# Designing a minibinder for a Serratia conjugal transfer protein

How can a small helical protein grip a surface where acidic, basic and greasy side chains lie close together? Polar groups give up water when they enter an interface and need partners in return, and a charge that suits one neighbour may repel the next. This was the problem posed by a site on a conjugal transfer nickase/helicase domain-containing protein from Serratia.

Target sequence: MQEIAVTTEQPINVPAAEDNSGETFWQWLCVGFREGQIPVNQEGARAHMVSGFVFLCVPEIFHLYIKECGKARSDRNGIQKAFEKMGKHRVRKGQRFFIGHLYQEPAGCGPYKRINGYLVKANSLYGGSNVPKDSPFLLIP

Starting binder, 64 residues: SRMERLIRAMEEIFRRLGASEDDFDNAVYEVERKGLRRAIRVMRELLSPEVRRELRRLAREFEN

Backbone model:
């Protein structure tokens, strides 16, 4: 009995072809932070160290990934959703995002803007590598 | 499409009220994830009271 034709039709419950876009993004973050390819803690950085975490600026960090790795802009939401399914980010009281105050000048004074971001444990990104000092530009209020 | 009309209406609200493009980008993500009312709740601390009021009005217009 040949069952070849049975495999051409997908049941409604079969998962869509799962891409590894979240894992690919995660590995890009890990390599990028460990090798210094992703700027941190400086003016214009899209990631900042805060008390043992990395604050990943959203949507900015995904825009950087898309630009650097040749992804289509239309892929952004799928990548972000796949990343969230990996559970690397901190969730507090059901909230997936944290609000940061990003200052124009170091030392947390003067003008700032409110930004959205994920908190990820720095050790998860850096592994055994040295973790940078806290950013002089970002405060989580 | 209905989603496209919603997003265009949101963009006009954000533009008229001076909200940032990054906040609009995040709001679109949240709308596509679980709908406009949920997006308003998730982004409450990033959106001004004026933006939130206009988005709630828009949510009523797109519901029965």
């Amino acid at each position: 009995m040949q069952e070849i034709a049975v495999t051409t039709e997908q049941p409604i419950n079969v998962p869509a072809a799962e891409d590894n876009s979240g894992e690919t993004f995660w590995q890009w973050l890990c390599v990028g932070f460990r090798e210094g390819q992703i700027p941190v803690n400086q003016e214009g950085a899209r990631a900042h160290m805060v008390s043992g975490f990395v604050f990943l600026c959203v949507p900015e960090i995904f825009h950087l990934y898309i630009k650097e790795c040749g992804k289509a802009r239309s892929d952004r939401n799928g990548i972000q959703k796949a990343f969230e399914k990996m559970g690397k980010h901190r969730v507090r009281k059901g909230q997936r995002f944290f609000i940061g105050h990003l200052y124009q000048e170091p030392a947390g004074c003067g003008p700032y803007k409110r930004i959205n971001g994920y908190l990820v444990k720095a050790n998860s990104l850096y592994g055994g590598s040295n973790v940078p000092k806290d950013s002089p530009f970002l405060l989580i209020p | 499409s209905r989603m496209e009309r919603l997003i265009r209406a949101m963009e006009e609200i954000f533009r008229r009220l001076g909200a940032s493009e990054d906040d609009f980008d995040n709001a679109v993500y949240e709308v596509e994830r679980k709908g406009l009312r949920r997006a308003i709740r998730v982004m409450r601390e990033l959106l001004s009271p004026e933006v939130r009021r206009e988005l709630r009005r828009l949510a009523r217009e797109f519901e029965n």

Each trial made one or two replacements in the working design, the best binder up to that point. All structures and binding effects were computed rather than measured, and they may be mistaken.

Trial 1. With E30D and L46E, predicted binding went down sharply. Binder E30, on helix 2, had formed a salt bridge with target R96, while L46, on helix 3, had rested against target I99, R114, I115 and N116. The variant could not be placed reliably. Shortening the acid or charging a packed position could each have been responsible.

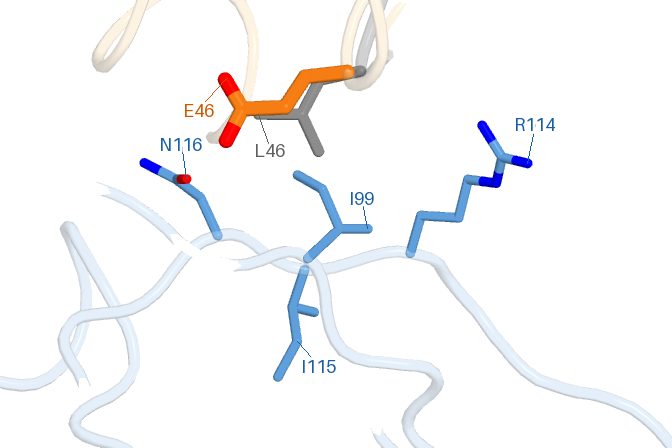
L46E overlaid on the earlier pose near target I99, R114, I115 and N116, with the old side chain gray, the new one orange and target residues blue. In every panel, a dashed line is a polar contact in that particular model; the text follows the consensus of the predictions, so the two can differ.

Trial 2. Y29R and E32I were tried, and modelled binding dropped steeply. On binder helix 2, Y29 had lain against target N77, Q80 and E84, hydrogen bonding to the last, and E32 had hydrogen bonded to target N77. No dependable complex emerged, so the loss of the ring could not be separated from the loss of the acid.

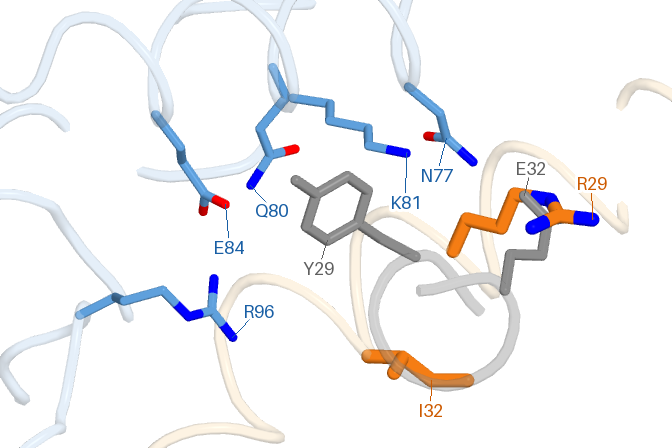
Y29R and E32I overlaid on the earlier pose, with target N77, Q80, K81, E84 and R96.

Trial 3. Compared with the working design, the binder carrying D25E and R33W showed a large loss of predicted affinity. On helix 2, D25 had touched target P59, hydrogen bonded to H63 and paired with R76. Binder R33 had bridged to target E84 while lying against the like-charged R96. The variant's placement was uncertain, but either salt bridge may have been disrupted.

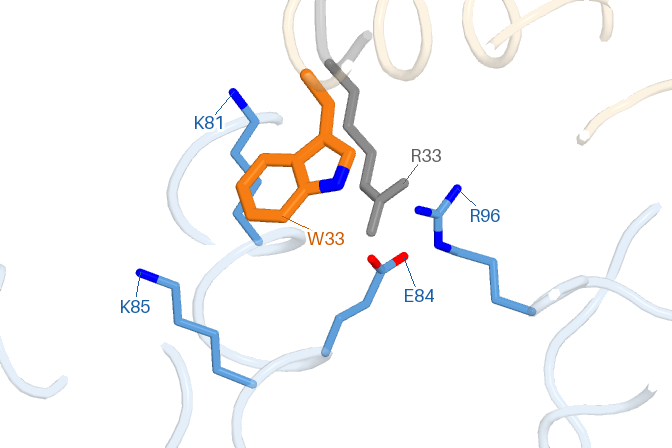
R33W with target K81, E84, K85 and R96.

Trial 4. The likely effect of A9R was that binding became neither stronger nor weaker. Neither side chain at this helix 1 position kept contact with the target, which probably explained the indifference. The working design retained alanine.

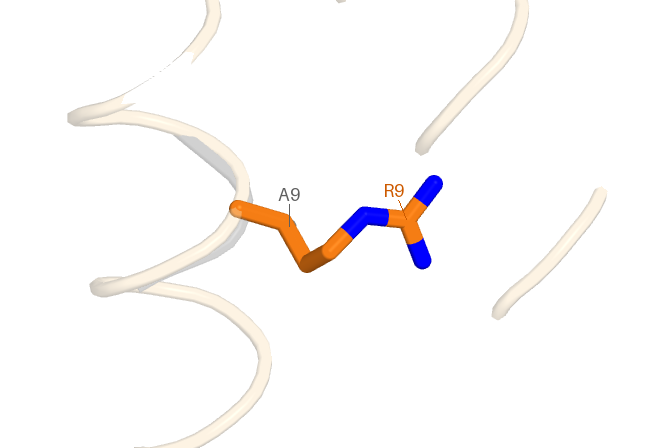
A9R, with no target residue close enough to draw.

Trial 5. Together, V28S and E32N strengthened predicted binding. Both lay on helix 2, where position 28 had no lasting target contact before or after, and position 32 went from hydrogen bonding with target N77 to merely grazing it. Elsewhere, binder Y29 gained a hydrogen bond to the target K81 backbone, and binder R33 shifted its packing from target R96 to K81, although binder R38 came near the like-charged R96. The benefit may thus have been indirect, and neither replacement could be credited alone. Both were carried forward.

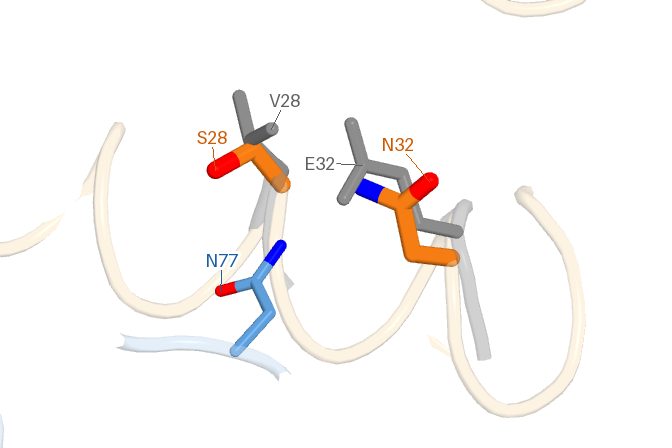
E32N and V28S with target N77.

Trial 6. With E45I, computed binding stayed about where it was. Both side chains at this helix 3 position only brushed target I99 and R114, so the greasier one probably had little surface to bury. Binder R33 moved back from target K81 to R96, and binder R38 drew away from R96. The replacement was not kept.

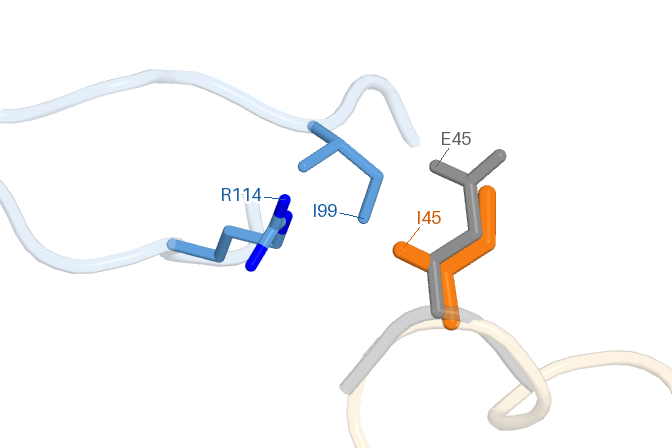
E45I with target I99 and R114.

Trial 7. D25Y and K34D were tried on helix 2, and modelled binding fell heavily. Binder D25 had engaged target P59, H63 and R76, whereas K34 had scarcely reached target R96. Exchanging a small, paired acid for a bulky ring seemed the likelier cause, although there was no trustworthy bound structure to support this.

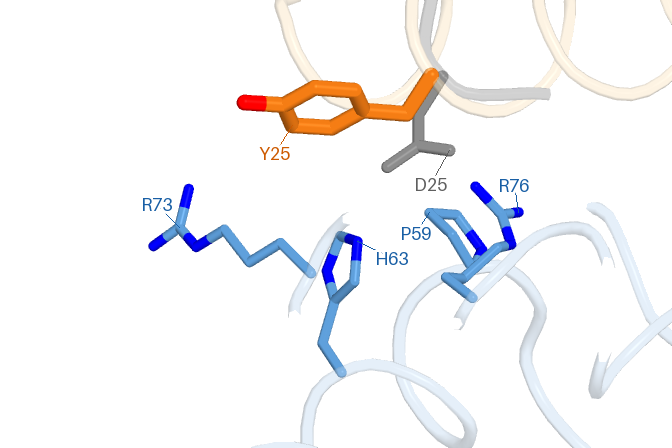
D25Y overlaid on the earlier pose, with target P59, H63, R73 and R76.

Trial 8. Relative to the working design, the binder carrying L46Q showed a large loss of predicted affinity. Glutamine still touched target I99 and hydrogen bonded to N116, but gave up leucine's packing against R114, I115 and N116. Binder V42 also lost target F97, and binder R33 lost target K81. A new hydrogen bond apparently could not repay the lost nonpolar fit.

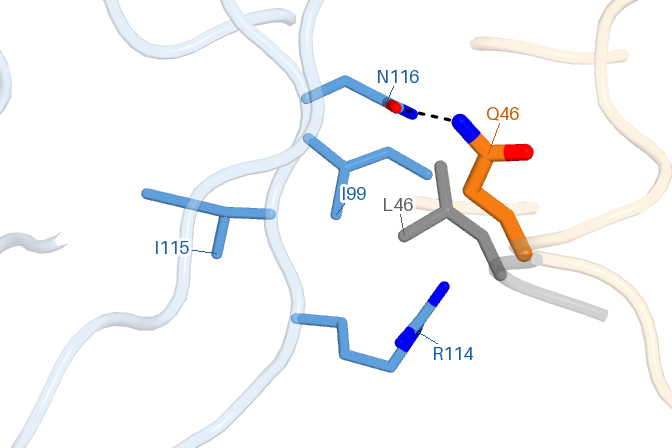
L46Q with target I99, R114, I115 and N116.

Trial 9. The expected effect of D22E and E30R was much weaker binding. Binder D22, on helix 2, had sat against target P59 near the like-charged E60, and glutamate preserved that charge. Arginine at binder position 30 replaced the partner of target R96 with a potential repellent. That reversal was a plausible culprit, but the variant had no reliable placement.

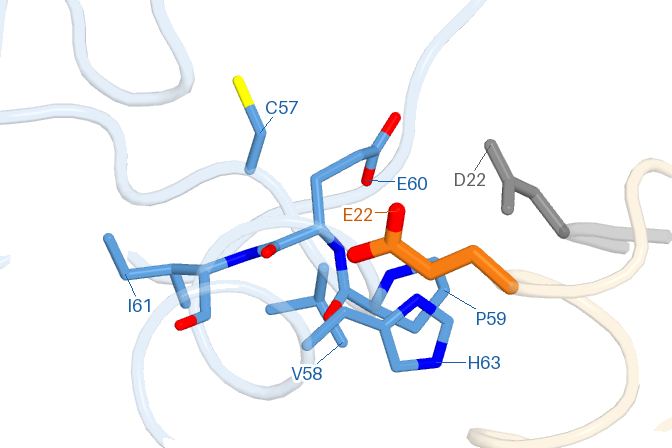
D22E overlaid on the earlier pose, with target residues including V58, P59, E60 and H63.

Trial 10. E30W greatly weakened predicted binding. No convincing complex was found, and tryptophan had no charge with which to replace the salt bridge to target R96. This single replacement pointed to a need for the glutamate, although the ring's bulk may also have hurt.

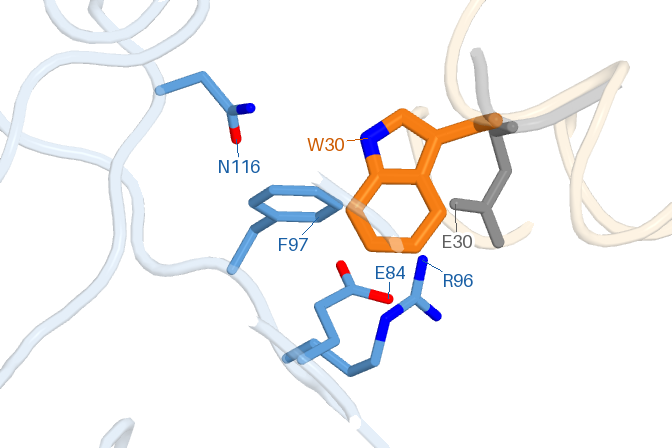
E30W overlaid on the earlier pose, with target E84, R96, F97 and N116.

Trial 11. When D25E and R33W recurred, now alongside S28 and N32, computed binding again went far down. Binder R33 had by then been leaning on target K81, but the salt bridges at stake, to target R76 and E84, were the same. Once more the binder could not be positioned with confidence.

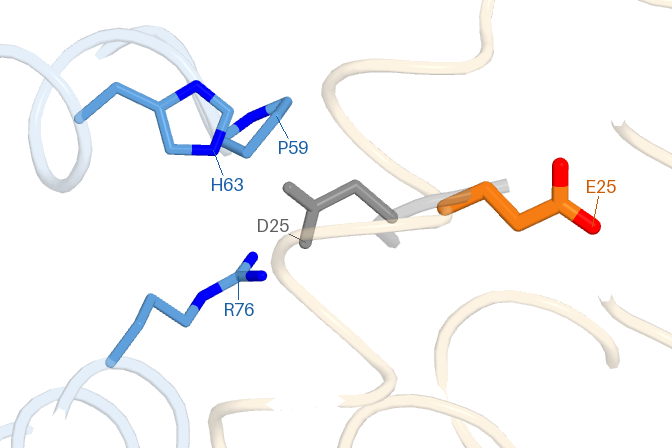
D25E overlaid on the earlier pose, with target P59, H63 and R76.

Trial 12. D22N was tried, and modelled binding rose. Asparagine preserved the packing against target P59 and hydrogen bonded to target E60, where aspartate had brought negative charges together. A neutral amide of similar size probably turned repulsion into attraction. Although binder L46 lost touch with target I115, N22 joined the working design.

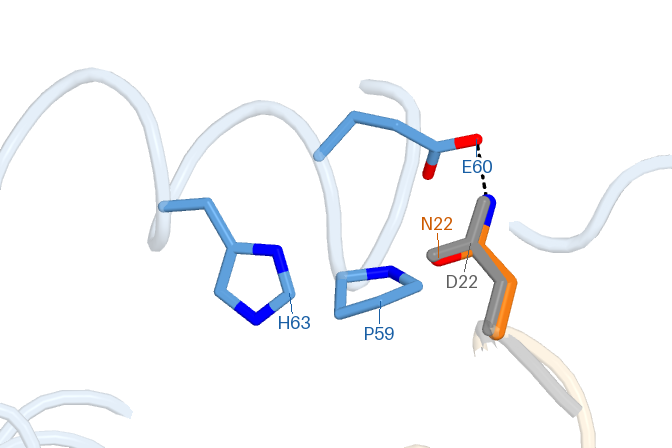
D22N with target P59, E60 and H63.

Trial 13. Against the working design, the binder carrying L46V showed a steep loss of predicted affinity. Leucine had reached target I99, R114 and N116, whereas valine met R114 and I115. Binder Y29 also lost its bond to the target K81 backbone. Being nonpolar was apparently insufficient without leucine's length and shape.

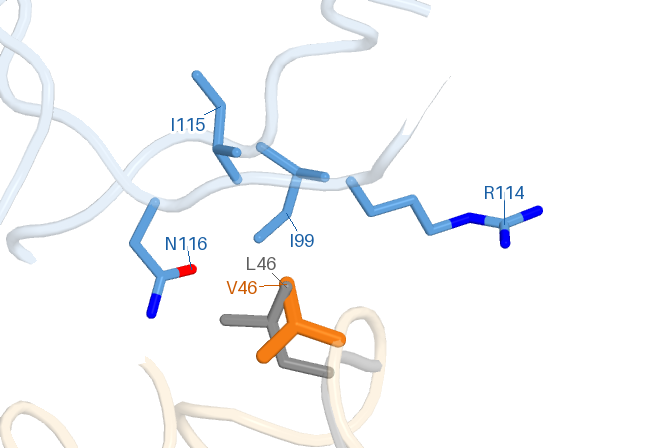
L46V with target I99, R114, I115 and N116.

Trial 14. The likely effect of N22M and E45D was essentially unchanged binding. Methionine traded the hydrogen bond to target E60 for broader packing across P59, E60 and H63. Binder D45 stayed against target I99 and added a backbone hydrogen bond with R114. Gains and losses may have balanced, and neither replacement was kept.

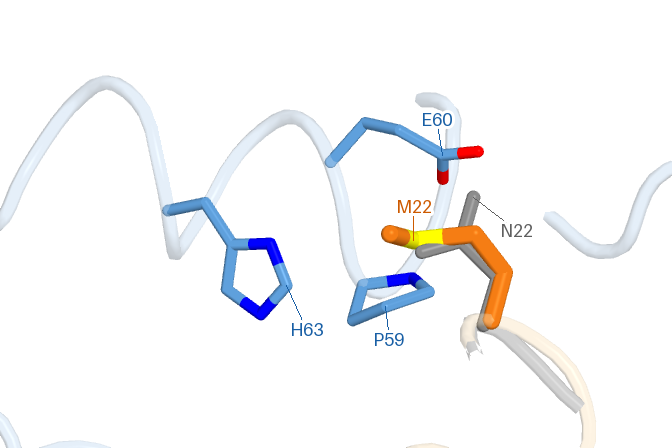
N22M with target P59, E60 and H63.

Trial 15. Y29F severely weakened predicted binding. Tyrosine had packed along target N77, Q80 and E84 and hydrogen bonded to E84 and the K81 backbone. Phenylalanine lacked only the hydroxyl, yet gave no dependable complex, suggesting that this group's hydrogen bonding anchored the ring.

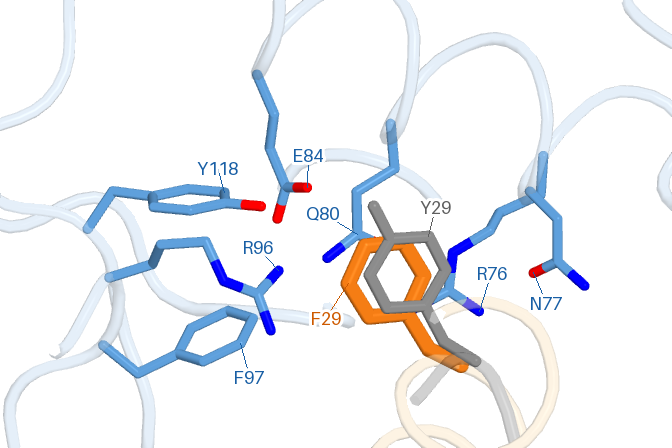
Y29F overlaid on the earlier pose, with target residues including N77, Q80, E84 and F97.

Trial 16. With Y29F and E30K, computed binding went down sharply. The pair removed the hydroxyl and reversed the charge that had partnered target R96, leaving the placement unresolved. Because Y29F had been so damaging alone, the lysine's own cost could not be judged.

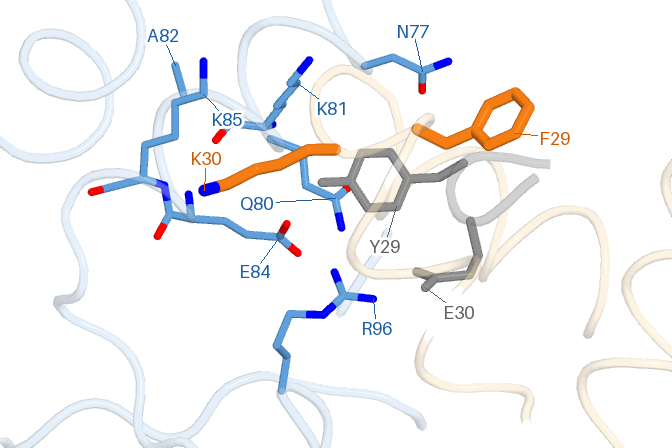
Y29F and E30K overlaid on the earlier pose, with target residues including N77, Q80, K81, E84 and R96.

Trial 17. N22D and E45K were tried, and modelled binding dropped. Aspartate restored the like charge beside target E60 in place of a hydrogen bond. Binder position 45 exchanged packing against target I99 for a backbone hydrogen bond with R114. Undoing trial 12 probably explained the decline, though lysine may have contributed.

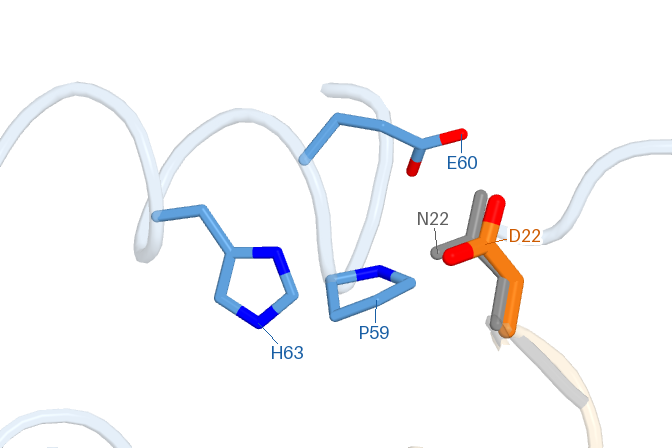
N22D with target P59, E60 and H63.

Trial 18. Compared with the working design, the binder carrying M43F showed a gain in predicted affinity. Methionine at this helix 3 position had made no persistent target contact, whereas phenylalanine settled against target F97. Binder N26 also gained a hydrogen bond to target N116. Burying one aromatic surface against another plausibly helped, and the replacement was kept.

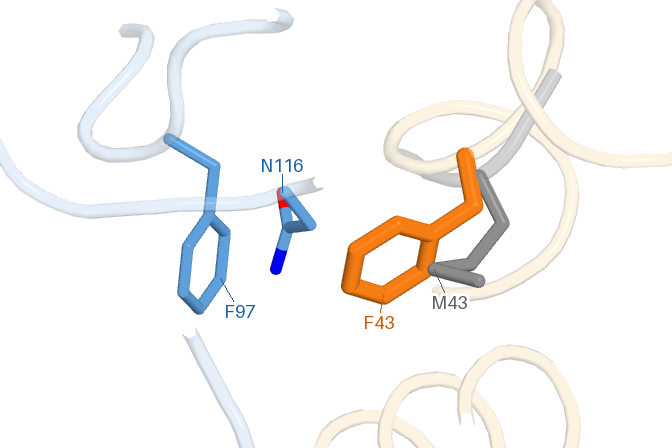
M43F with target F97 and N116.

The best design overall carried D22N, V28S, E32N and M43F. It had a confidently modelled interface and was predicted to bind far better than the start.

Final sequence: SRMERLIRAMEEIFRRLGASENDFDNASYEVNRKGLRRAIRVFRELLSPEVRRELRRLAREFEN

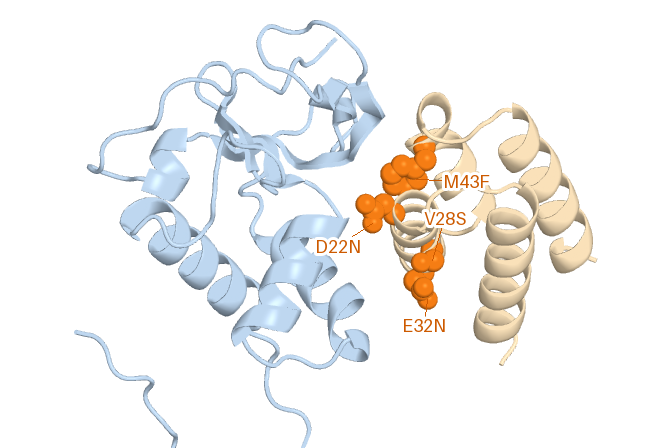
The whole final complex, with the target pale blue, the binder pale orange and side chains that differ from the start as orange spheres.

On binder helix 2, the predictions favored closely matched polar groups: D25 for target H63 and R76, Y29 with its hydroxyl for target E84 and the K81 backbone, E30 for target R96, and R33 for target E84. The evidence for D25 and R33 came only from paired replacements. Binder position 22 did best uncharged beside target E60, and binder N26, never varied, hydrogen bonded to target N116 and the V58 backbone. Binder S28 and N32 were favored as a pair.

On binder helix 3, the predictions favored well-fitted nonpolar side chains: leucine at 46 against target I99, R114 and N116, and phenylalanine at 43 joining V42 against target F97. Binder positions 9 and 45 offered no evident gain. The changes to avoid were an acid at 22, loss of the hydroxyl at 29, loss of the glutamate at 30, and a shorter or polar side chain at 46.